Target sequence, from an AraC family transcriptional regulator of Eubacteriales: MGRSSMVDYKAVIKEIPTYTVYYKRYVAESIDTFLNISEEDNFLMDLSDRVLAENPQIALTEPDYNVMIYEDGIFSDHDIHYLYCDAVTAKGKDCEDYAFDVLEGCTAVTVAHKGPYCELGKAHAFARDWIAANGYEQAGPPRDSAIDGCWNQDSEENYLTEVQIPVRKR

Starting binder, an 84-residue miniprotein: MSRLEELLERLRDLGSIVSIALYFFARYAHRKGLMTEEEVEDFVEFVLENPPTNPASAFDNFNGPLSSLRKYMKRFFRLMFFLR

Modelled complex:
């Protein structure tokens, strides 16, 4: 049980830039049992290295941008169809396994979730409720951007994920 | 059996998420040719003697040729634990 119930959510409207990305589609059974750590568990790093090796003329952007996009259009913690997207300097060559696209710049409602990933549903619910209450409508699938996590934080209470939901005025 | 295998097994056997992540990084970097066997042994030995509290801090006090891998390693762990 995380401590995110002590965190008051705040919705912030942001303009998200246009990004050229590579992406790959994945299916996950659930977010909480998403992965067991093994040699094959860093499939995202394997994907990233392969994309860059097969397209030596492109690079990751600085600053970086990588997100999980909920392909079904709404947060789910089970049977998750998602796109992993990572920003690059230019399009490379599509293949059977991954492809390139442009995530067009957008106005988004953003919510910072400080706490464990198993409580991300609360941040998404807050964002969705805020959108409805404040005269906006969703204009694209939600995105999660993992800013801080167990790679650089000593406690899951300090993990930081930004929920980004593209919107337009109703 | 080998010194490399023995050091890697000791790292994995610590059982923490941090030690397991570092175990997989060391094996990944060696397999990809980013680190030699000796460099992996030195890195793992350093980590066993100086256990970090998170994977990104593993290189905070580790000097030597591996410092150039700092950015690569931090990305490796970020993607390993991306929303996990």
């Amino acid at each position: 049980m995380g401590r995110s119930s002590m965190v008051d959510y705040k919705a912030v409207i942001k303009e998200i830039p246009t990004y050229t990305v590579y992406y790959k589609r994945y299916v996950a059974e659930s977010i909480d049992t998403f992965l067991n750590i093994s040699e094959e568990d860093n499939f995202l790093m394997d994907l990233s290295d392969r994309v860059l090796a097969e397209n030596p003329q492109i690079a990751l952007t600085e600053p970086d941008y990588n997100v999980m996009i909920y392909e079904d259009g709404i947060f789910s913690d089970h049977d998750i169809h998602y796109l992993y997207c990572d920003a690059v300097t230019a399009k490379g060559k599509d293949c059977e396994d991954y492809a390139f696209d442009v995530l067009e710049g957008c106005t988004a409602v953003t919510v910072a979730h400080k706490g464990p990933y198993c409580e991300l549903g609360k941040a998404h619910a807050f964002a969705r409720d805020w959108i409805a209450a404040n005269g906006y409508e969703q204009a694209g699938p939600p995105r999660d951007s993992a800013i801080d996590g167990c790679w650089n934080q000593d406690s899951e209470e300090n993990y930081l994920t930004e929920v980004q939901i593209p919107v337009r005025k109703r | 059996m080998s010194r490399l295998e023995e050091l890697l097994e000791r790292l994995r056997d610590l059982g923490s998420i941090v030690s397991i992540a570092l175990y997989f990084f060391a094996r990944y970097a060696h397999r990809k040719g980013l680190m030699t066997e000796e460099e992996v042994e030195d890195f793992v030995e350093f980590v066993l003697e100086n256990p970090p509290t998170n994977p990104a801090s593993a290189f905070d006090n580790f000097n030597g040729p591996l410092s150039s891998l700092r950015k690569y390693m931090k990305r490796f762990f970020r993607l390993m634990f991306f929303l996990r």

The binder's fifth helix lies across target L44, M45, M68 and Y84, with the acidic D46, D49, D64 and D86 nearby. Its second helix reaches target I37, and a neighboring stretch meets the target loop around W151. All structures and binding outcomes here come from prediction, not measurement.

Mutations are always in the binder, and the partners they touch belong to the target. Each step is compared with the reference, the best design so far, beginning with the starting binder.

## Step 1: M73A, F77H

Problem: M73 has no steady contact, and F77 rests on W151. Are M73A and F77H likely to make the binder stickier?

Solution: No, likely far less sticky, so both are dropped. The binder settles differently, with A73 against W151 and H77 against A146 and W151. Neither mutation can be singled out as the cause.

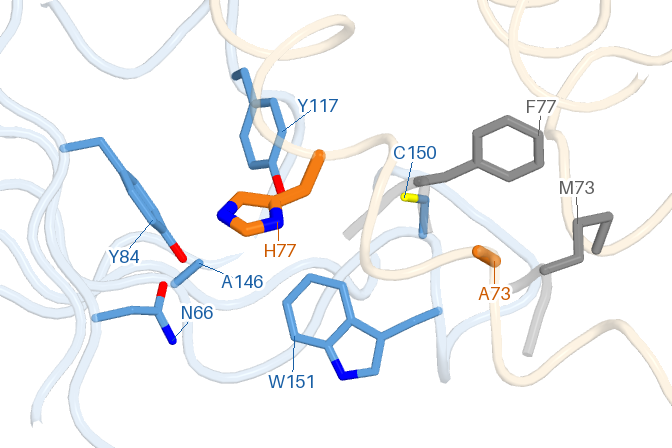
F77H and M73A near target A146 and W151, the old binder laid onto the new pose, with old side chains gray, new ones orange and target residues blue. Here and below, any dashes link polar atoms that lie close in one sampled model; the text counts only contacts that most of the models share.

## Step 2: F24M, F81G

Problem: F24 touches I37, S38 and E39, while F81 touches I37, C150 and W151. Do F24M and F81G weaken predicted binding?

Solution: Yes, greatly, and the reference stays. No reliable pose emerges. Glycine may loosen the fifth helix, though F24M could also contribute.

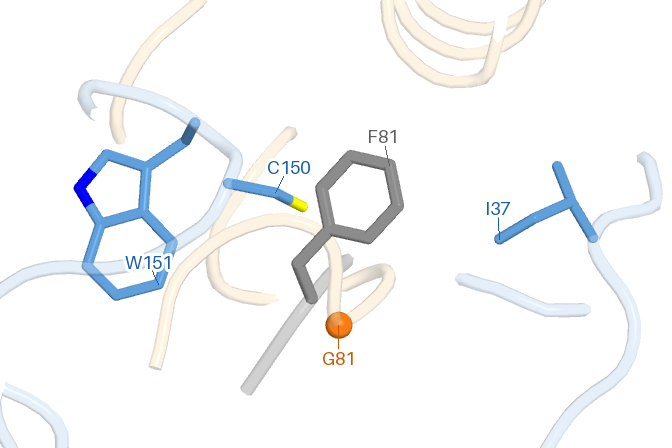
F81G, laid onto the earlier pose, near target I37, C150 and W151.

## Step 3: N54D, F81M

Problem: N54 lies against W151 and N152 and hydrogen-bonds to D154; F81 touches I37, C150 and W151. Any predicted binding penalty from N54D and F81M?

Solution: None to speak of, and no bonus either, so the reference stays. D54 only grazes N152, while M81 meets A146 and W151 and makes a backbone hydrogen bond to Y117. Gains and losses may cancel.

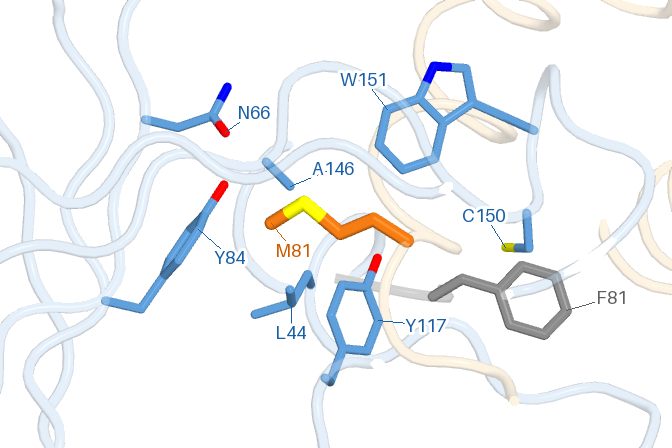
F81M near target Y117, A146 and W151.

## Step 4: Y28D, R75E

Problem: Y28 touches M45 and hydrogen-bonds to D46 and D49. R75 touches L60, hydrogen-bonds to S48 and forms a salt bridge with D86. Do Y28D and R75E compromise modelled recognition of the target?

Solution: Yes, severely, and both are discarded. The binder's placement becomes uncertain, probably because each new carboxylate faces target acids.

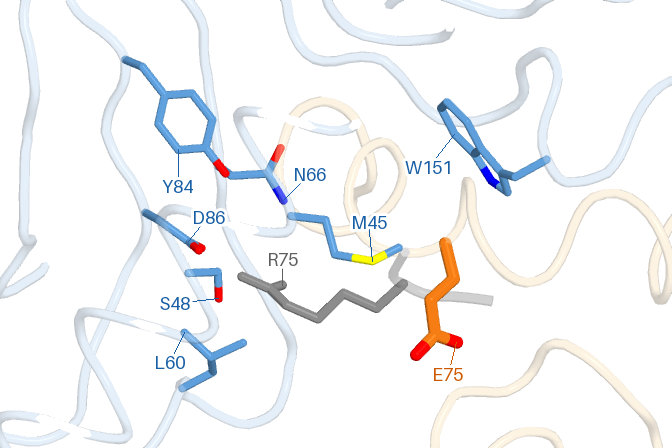
R75E near target S48, L60 and D86.

## Step 5: F77P, L79H, F82S, R84L

Problem: F77 rests on W151, and L79 on L44, M45 and Y84. F82 sits among L44, N66, V67, M68, Y84 and A146, while R84 touches F34 and pairs with D41. Are F77P, L79H, F82S and R84L likely to make the binder stickier?

Solution: No, likely much less sticky; none is kept. There is no dependable pose. Plausible causes include proline in a helix, polar groups on a greasy patch and a lost salt bridge.

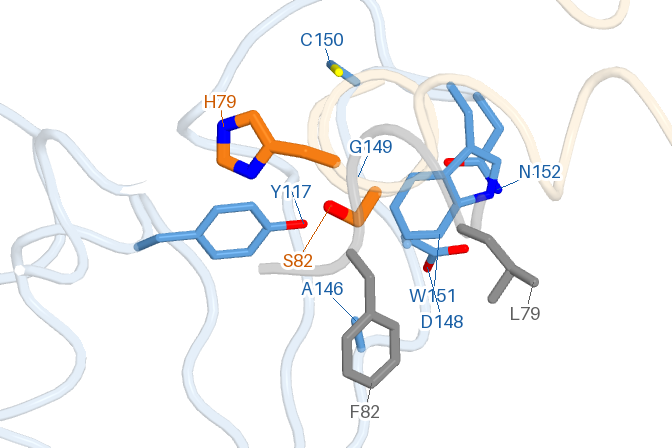
L79H and F82S, laid onto the earlier pose, with target Y117, A146 and W151.

## Step 6: N54Q, F77H

Problem: N54 touches W151 and N152 and hydrogen-bonds to D154; F77 also touches W151. Do N54Q and F77H weaken predicted binding?

Solution: Yes, sharply, so the reference holds. No convincing complex forms. Both changes border the W151 loop, but contacts cannot explain so large a loss.

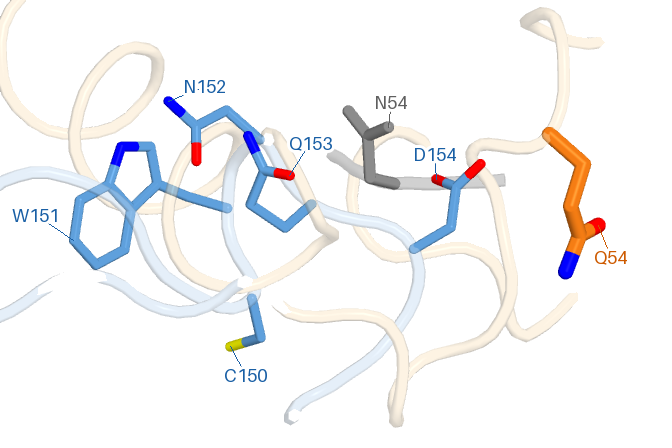
N54Q, laid onto the earlier pose, near target W151, N152 and D154.

## Step 7: F24K, K74R, R78K, L83H

Problem: F24 covers I37 through E39, and K74 grazes W151. R78 pairs with D64, touches W151 and hydrogen-bonds to the A146 backbone. L83 touches M68, Y117, D144 and A146. Any predicted binding penalty from F24K, K74R, R78K and L83H?

Solution: None; it's a bonus, and all four enter the reference. K24 and R74 make only glancing contact. K78 keeps the arginine's partners and adds a hydrogen bond to N66. H83 moves over to hydrogen-bond with N42 and the F43 backbone. These polar contacts may help, though no mutation is tested alone.

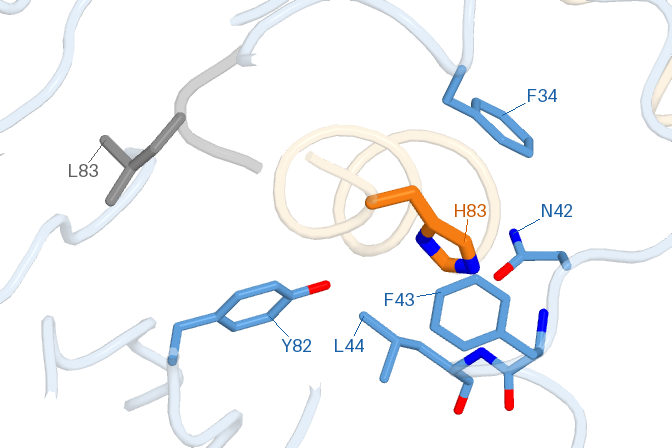
L83H near target N42 and F43, the old binder laid onto the new pose.

## Step 8: R27L, R74T, L79Y, M80F

Problem: R27 now has no steady partner, and R74 brushes W151 and N152. L79 rests on L44, M45 and Y84, and M80 on F34 and L35. Do R27L, R74T, L79Y and M80F compromise modelled recognition?

Solution: Yes, badly; all are dropped. L27 stays free, T74 touches W151, and F80 meets L35 and N42. Y79 hydrogen-bonds to D86, while binder R75 loses its salt bridge there and binder F82 loses L44. The bulkier tyrosine may displace its neighbors.

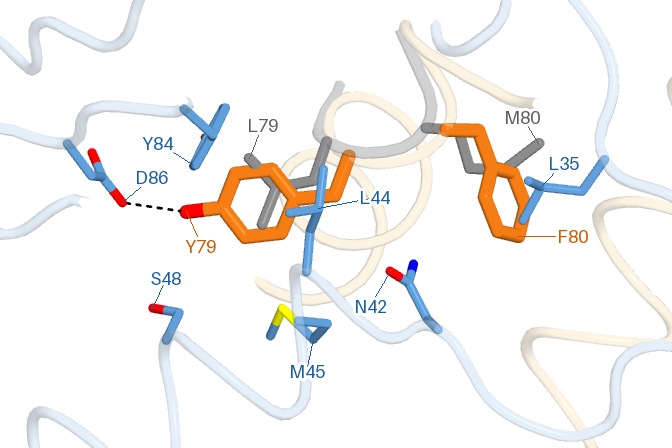
L79Y and M80F near target L35, N42, L44, Y84 and D86.

## Step 9: Y72G, K78P

Problem: Y72 touches M45 and hydrogen-bonds to D49. K78 pairs with D64 and contacts N66, A146 and W151. Are Y72G and K78P likely to make the binder stickier?

Solution: No, likely far less sticky, and the reference stands. The model finds no secure placement. Glycine and proline probably destabilize the helix, besides removing those contacts.

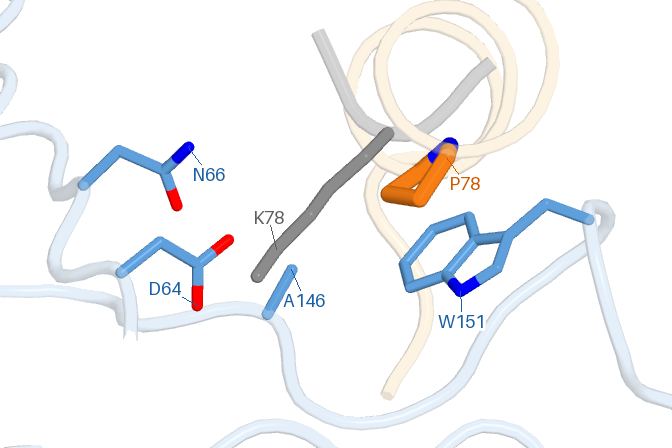
K78P, laid onto the earlier pose, near target D64, N66, A146 and W151.

## Step 10: Y28W, F82L

Problem: Y28 touches M45 and hydrogen-bonds to D46. F82 nestles against L44, V67, M68 and Y84. Do Y28W and F82L weaken predicted binding?

Solution: Yes, they do, and neither is kept. W28 retains only M45, L82 retains M68 and Y84, and binder Y72 loses M45 and D49. Leucine probably underfills the pocket, while tryptophan lacks tyrosine's hydroxyl.

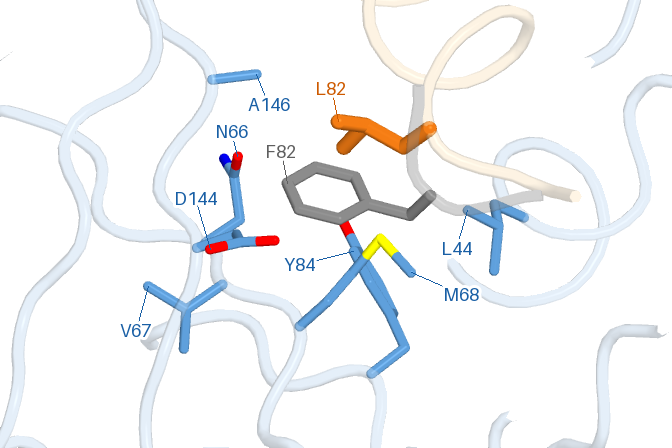
F82L near target L44, V67, M68 and Y84.

## Step 11: R27P, L79A

Problem: R27 lacks a steady contact, and L79 lies on L44, M45 and Y84. Any predicted binding penalty from R27P and L79A?

Solution: Yes, a large one, so both are discarded. The pose is unreliable. Proline may kink the second helix, and alanine may leave a hydrophobic gap.

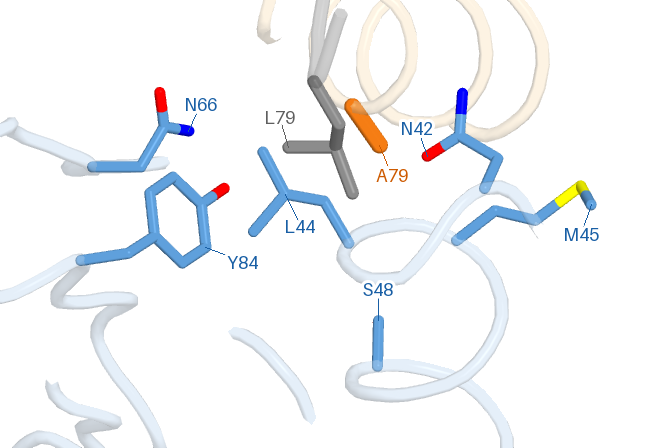
L79A near target L44, M45 and Y84.

## Step 12: F59I, F81A

Problem: F59 makes no steady contact, and F81 now touches Y117, L120 and A146. Do F59I and F81A compromise modelled recognition?

Solution: No, recognition improves, and both join the reference. I59 remains off the interface, A81 keeps Y117, and binder F82 gains A146. Alanine may free up room while supporting the helix better than glycine, but F59I could also act through the fold.

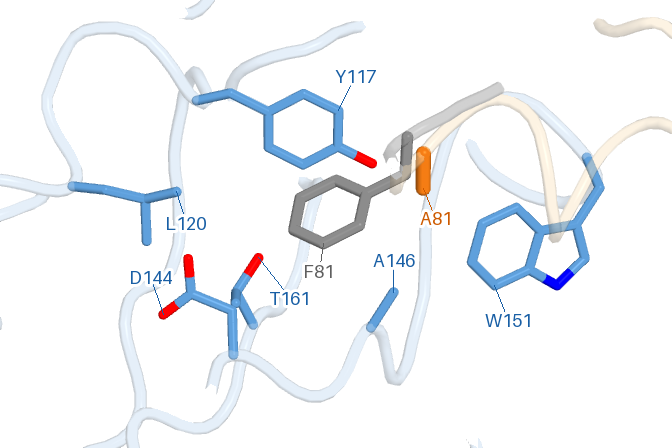
F81A near target Y117, L120 and A146.

## Step 13: K32E, R75E

Problem: K32 pairs with D46. R75 pairs with D86, hydrogen-bonds to S48 and touches M45 and L60. Are K32E and R75E likely to make the binder stickier?

Solution: No, likely much less sticky; the reference stays. No trustworthy pose remains. As in step 4, added negative charge probably repels this acidic surface.

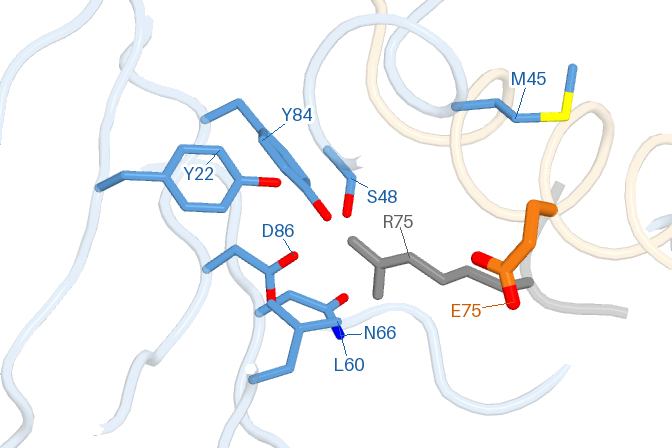
R75E near target M45, S48, L60 and D86.

## Step 14: Y28R, Y72W, R74D, F77M

Problem: Y28 touches D41 and hydrogen-bonds to D46, D49 and the M45 backbone. Y72 touches M45 and hydrogen-bonds to D49. R74 grazes W151, and F77 rests on it. Do Y28R, Y72W, R74D and F77M weaken predicted binding?

Solution: Yes, they do, and none is kept. R28 forms salt bridges with D46 and D49, W72 keeps only M45, and D74 and M77 touch W151. Binder K24 and R27 lose D41. The new bridges apparently cannot offset the other changes.

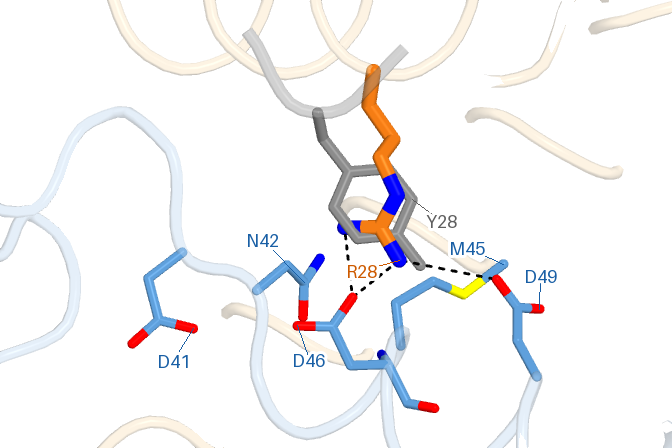
Y28R near target M45, D46 and D49.

## Step 15: Y72R, F77H

Problem: Y72 lies on M45 and hydrogen-bonds to D49, while F77 lies on W151. Any predicted binding penalty from Y72R and F77H?

Solution: None; it's a bonus, and the reference takes both. R72 keeps M45 and forms a salt bridge with D49, as binder K32 now does too. H77 stays on W151. Better charge matching is a plausible reason. F77H also appears in steps 1 and 6, so its effect may depend on its companions.

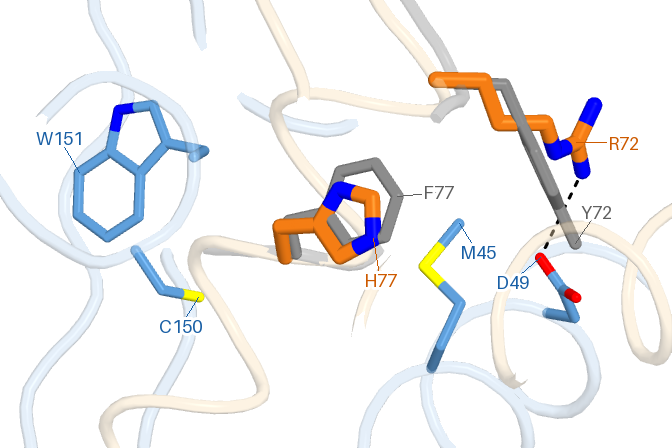
Y72R and F77H near target M45, D49 and W151.

## Step 16: V18D, M80H

Problem: V18 has no steady partner, and M80 touches F34. Do V18D and M80H compromise modelled recognition?

Solution: Yes, severely; both are dropped. The binder has no clear placement. Aspartate may disrupt the binder's own packing, or histidine may suit F34 poorly.

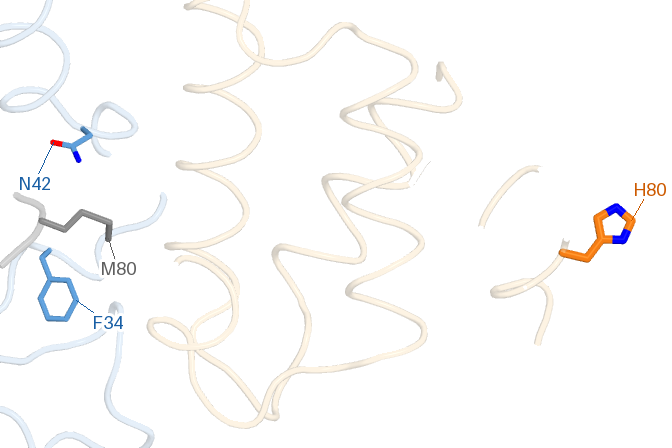
M80H, laid onto the earlier pose, near target F34 and N42.

## Step 17: K32L, P55T, H83F, R84D

Problem: K32 pairs with D46 and D49, and P55 touches C150 and W151. H83 contacts T33, F34 and N42 through L44. R84 pairs with D144 and touches I31, M68 and Y82. Are K32L, P55T, H83F and R84D likely to make the binder stickier?

Solution: No, likely far less sticky, and the reference holds. The pose is left in doubt. Losing salt bridges and histidine's hydrogen bond to N42 could explain it.

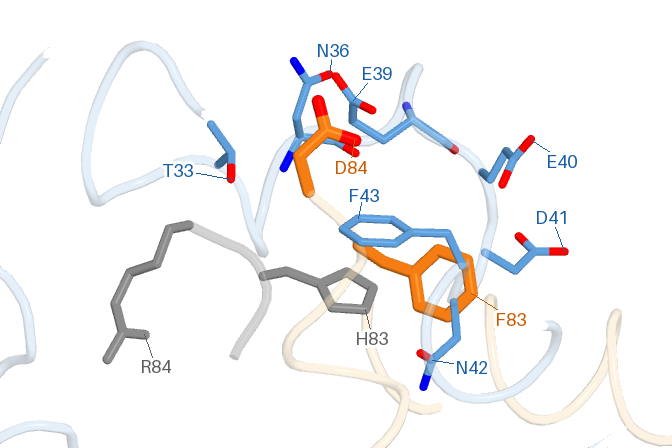
H83F and R84D, laid onto the earlier pose, near target T33, N42 and F43.

## Step 18: R12M, K32I, R74H, F76L

Problem: R12 touches I37, K32 pairs with D46 and D49, R74 rests on W151, and F76 meets D41, N42 and M45. Do R12M, K32I, R74H and F76L weaken predicted binding?

Solution: Yes, greatly, so none is kept. The binder docks differently, with M12 against A112, I147 and E162 and the other three without steady partners. Lost charge and packing may have released it from its site.

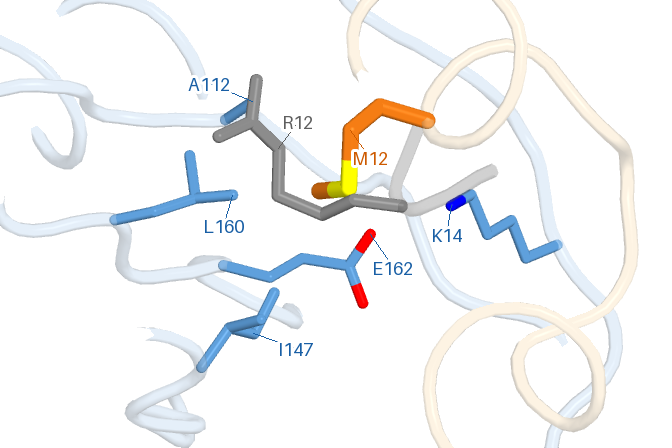
R12M near target A112, I147 and E162, the old binder laid onto the new pose.

## What the target favors

The best design, from step 15, is: MSRLEELLERLRDLGSIVSIALYKFARYAHRKGLMTEEEVEDFVEFVLENPPTNPASAIDNFNGPLSSLRKRMRRFHKLMAFHR

It carries F24K, F59I, Y72R, K74R, F77H, R78K, F81A and L83H. Its modelled interface is confident, and its predicted binding is far better than the start's.

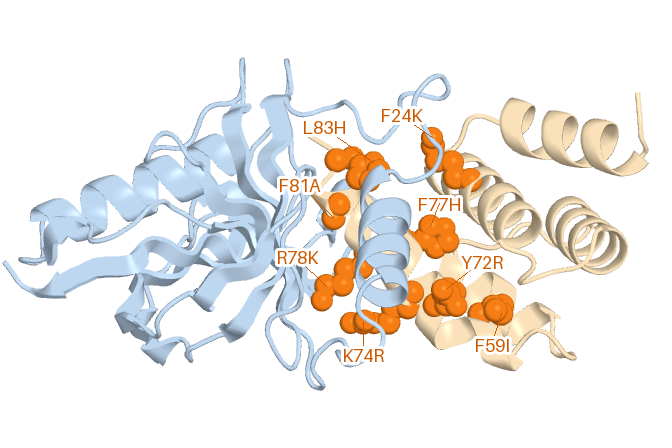
The final complex, with the target pale blue, the binder pale orange and side chains that differ from the start as orange spheres.

Because mutations come in groups, lessons about single positions are inferences. The predictions favor a well-fitted hydrophobic center: binder F76 on target M45, L79 on L44, M45 and Y84, and F82 on V67, M68 and Y84. A small alanine suffices at binder position 81.

Around that center they favor positive charge, with binder K32 and R72 facing the target's D46/D49 patch, R75 facing D86, K78 facing D64 and R84 facing D144. Hydrogen bonds complete the rim, from binder Y28 to target D49, H83 to N42 and N54 to D154, while binder P55 and H77 rest on target W151.

The predictions disfavor acids opposite the target's aspartates, glycine or proline substitutions within the contacting helices, resizing binder L79 or shrinking F82, and trading the binder's salt bridges for greasy side chains.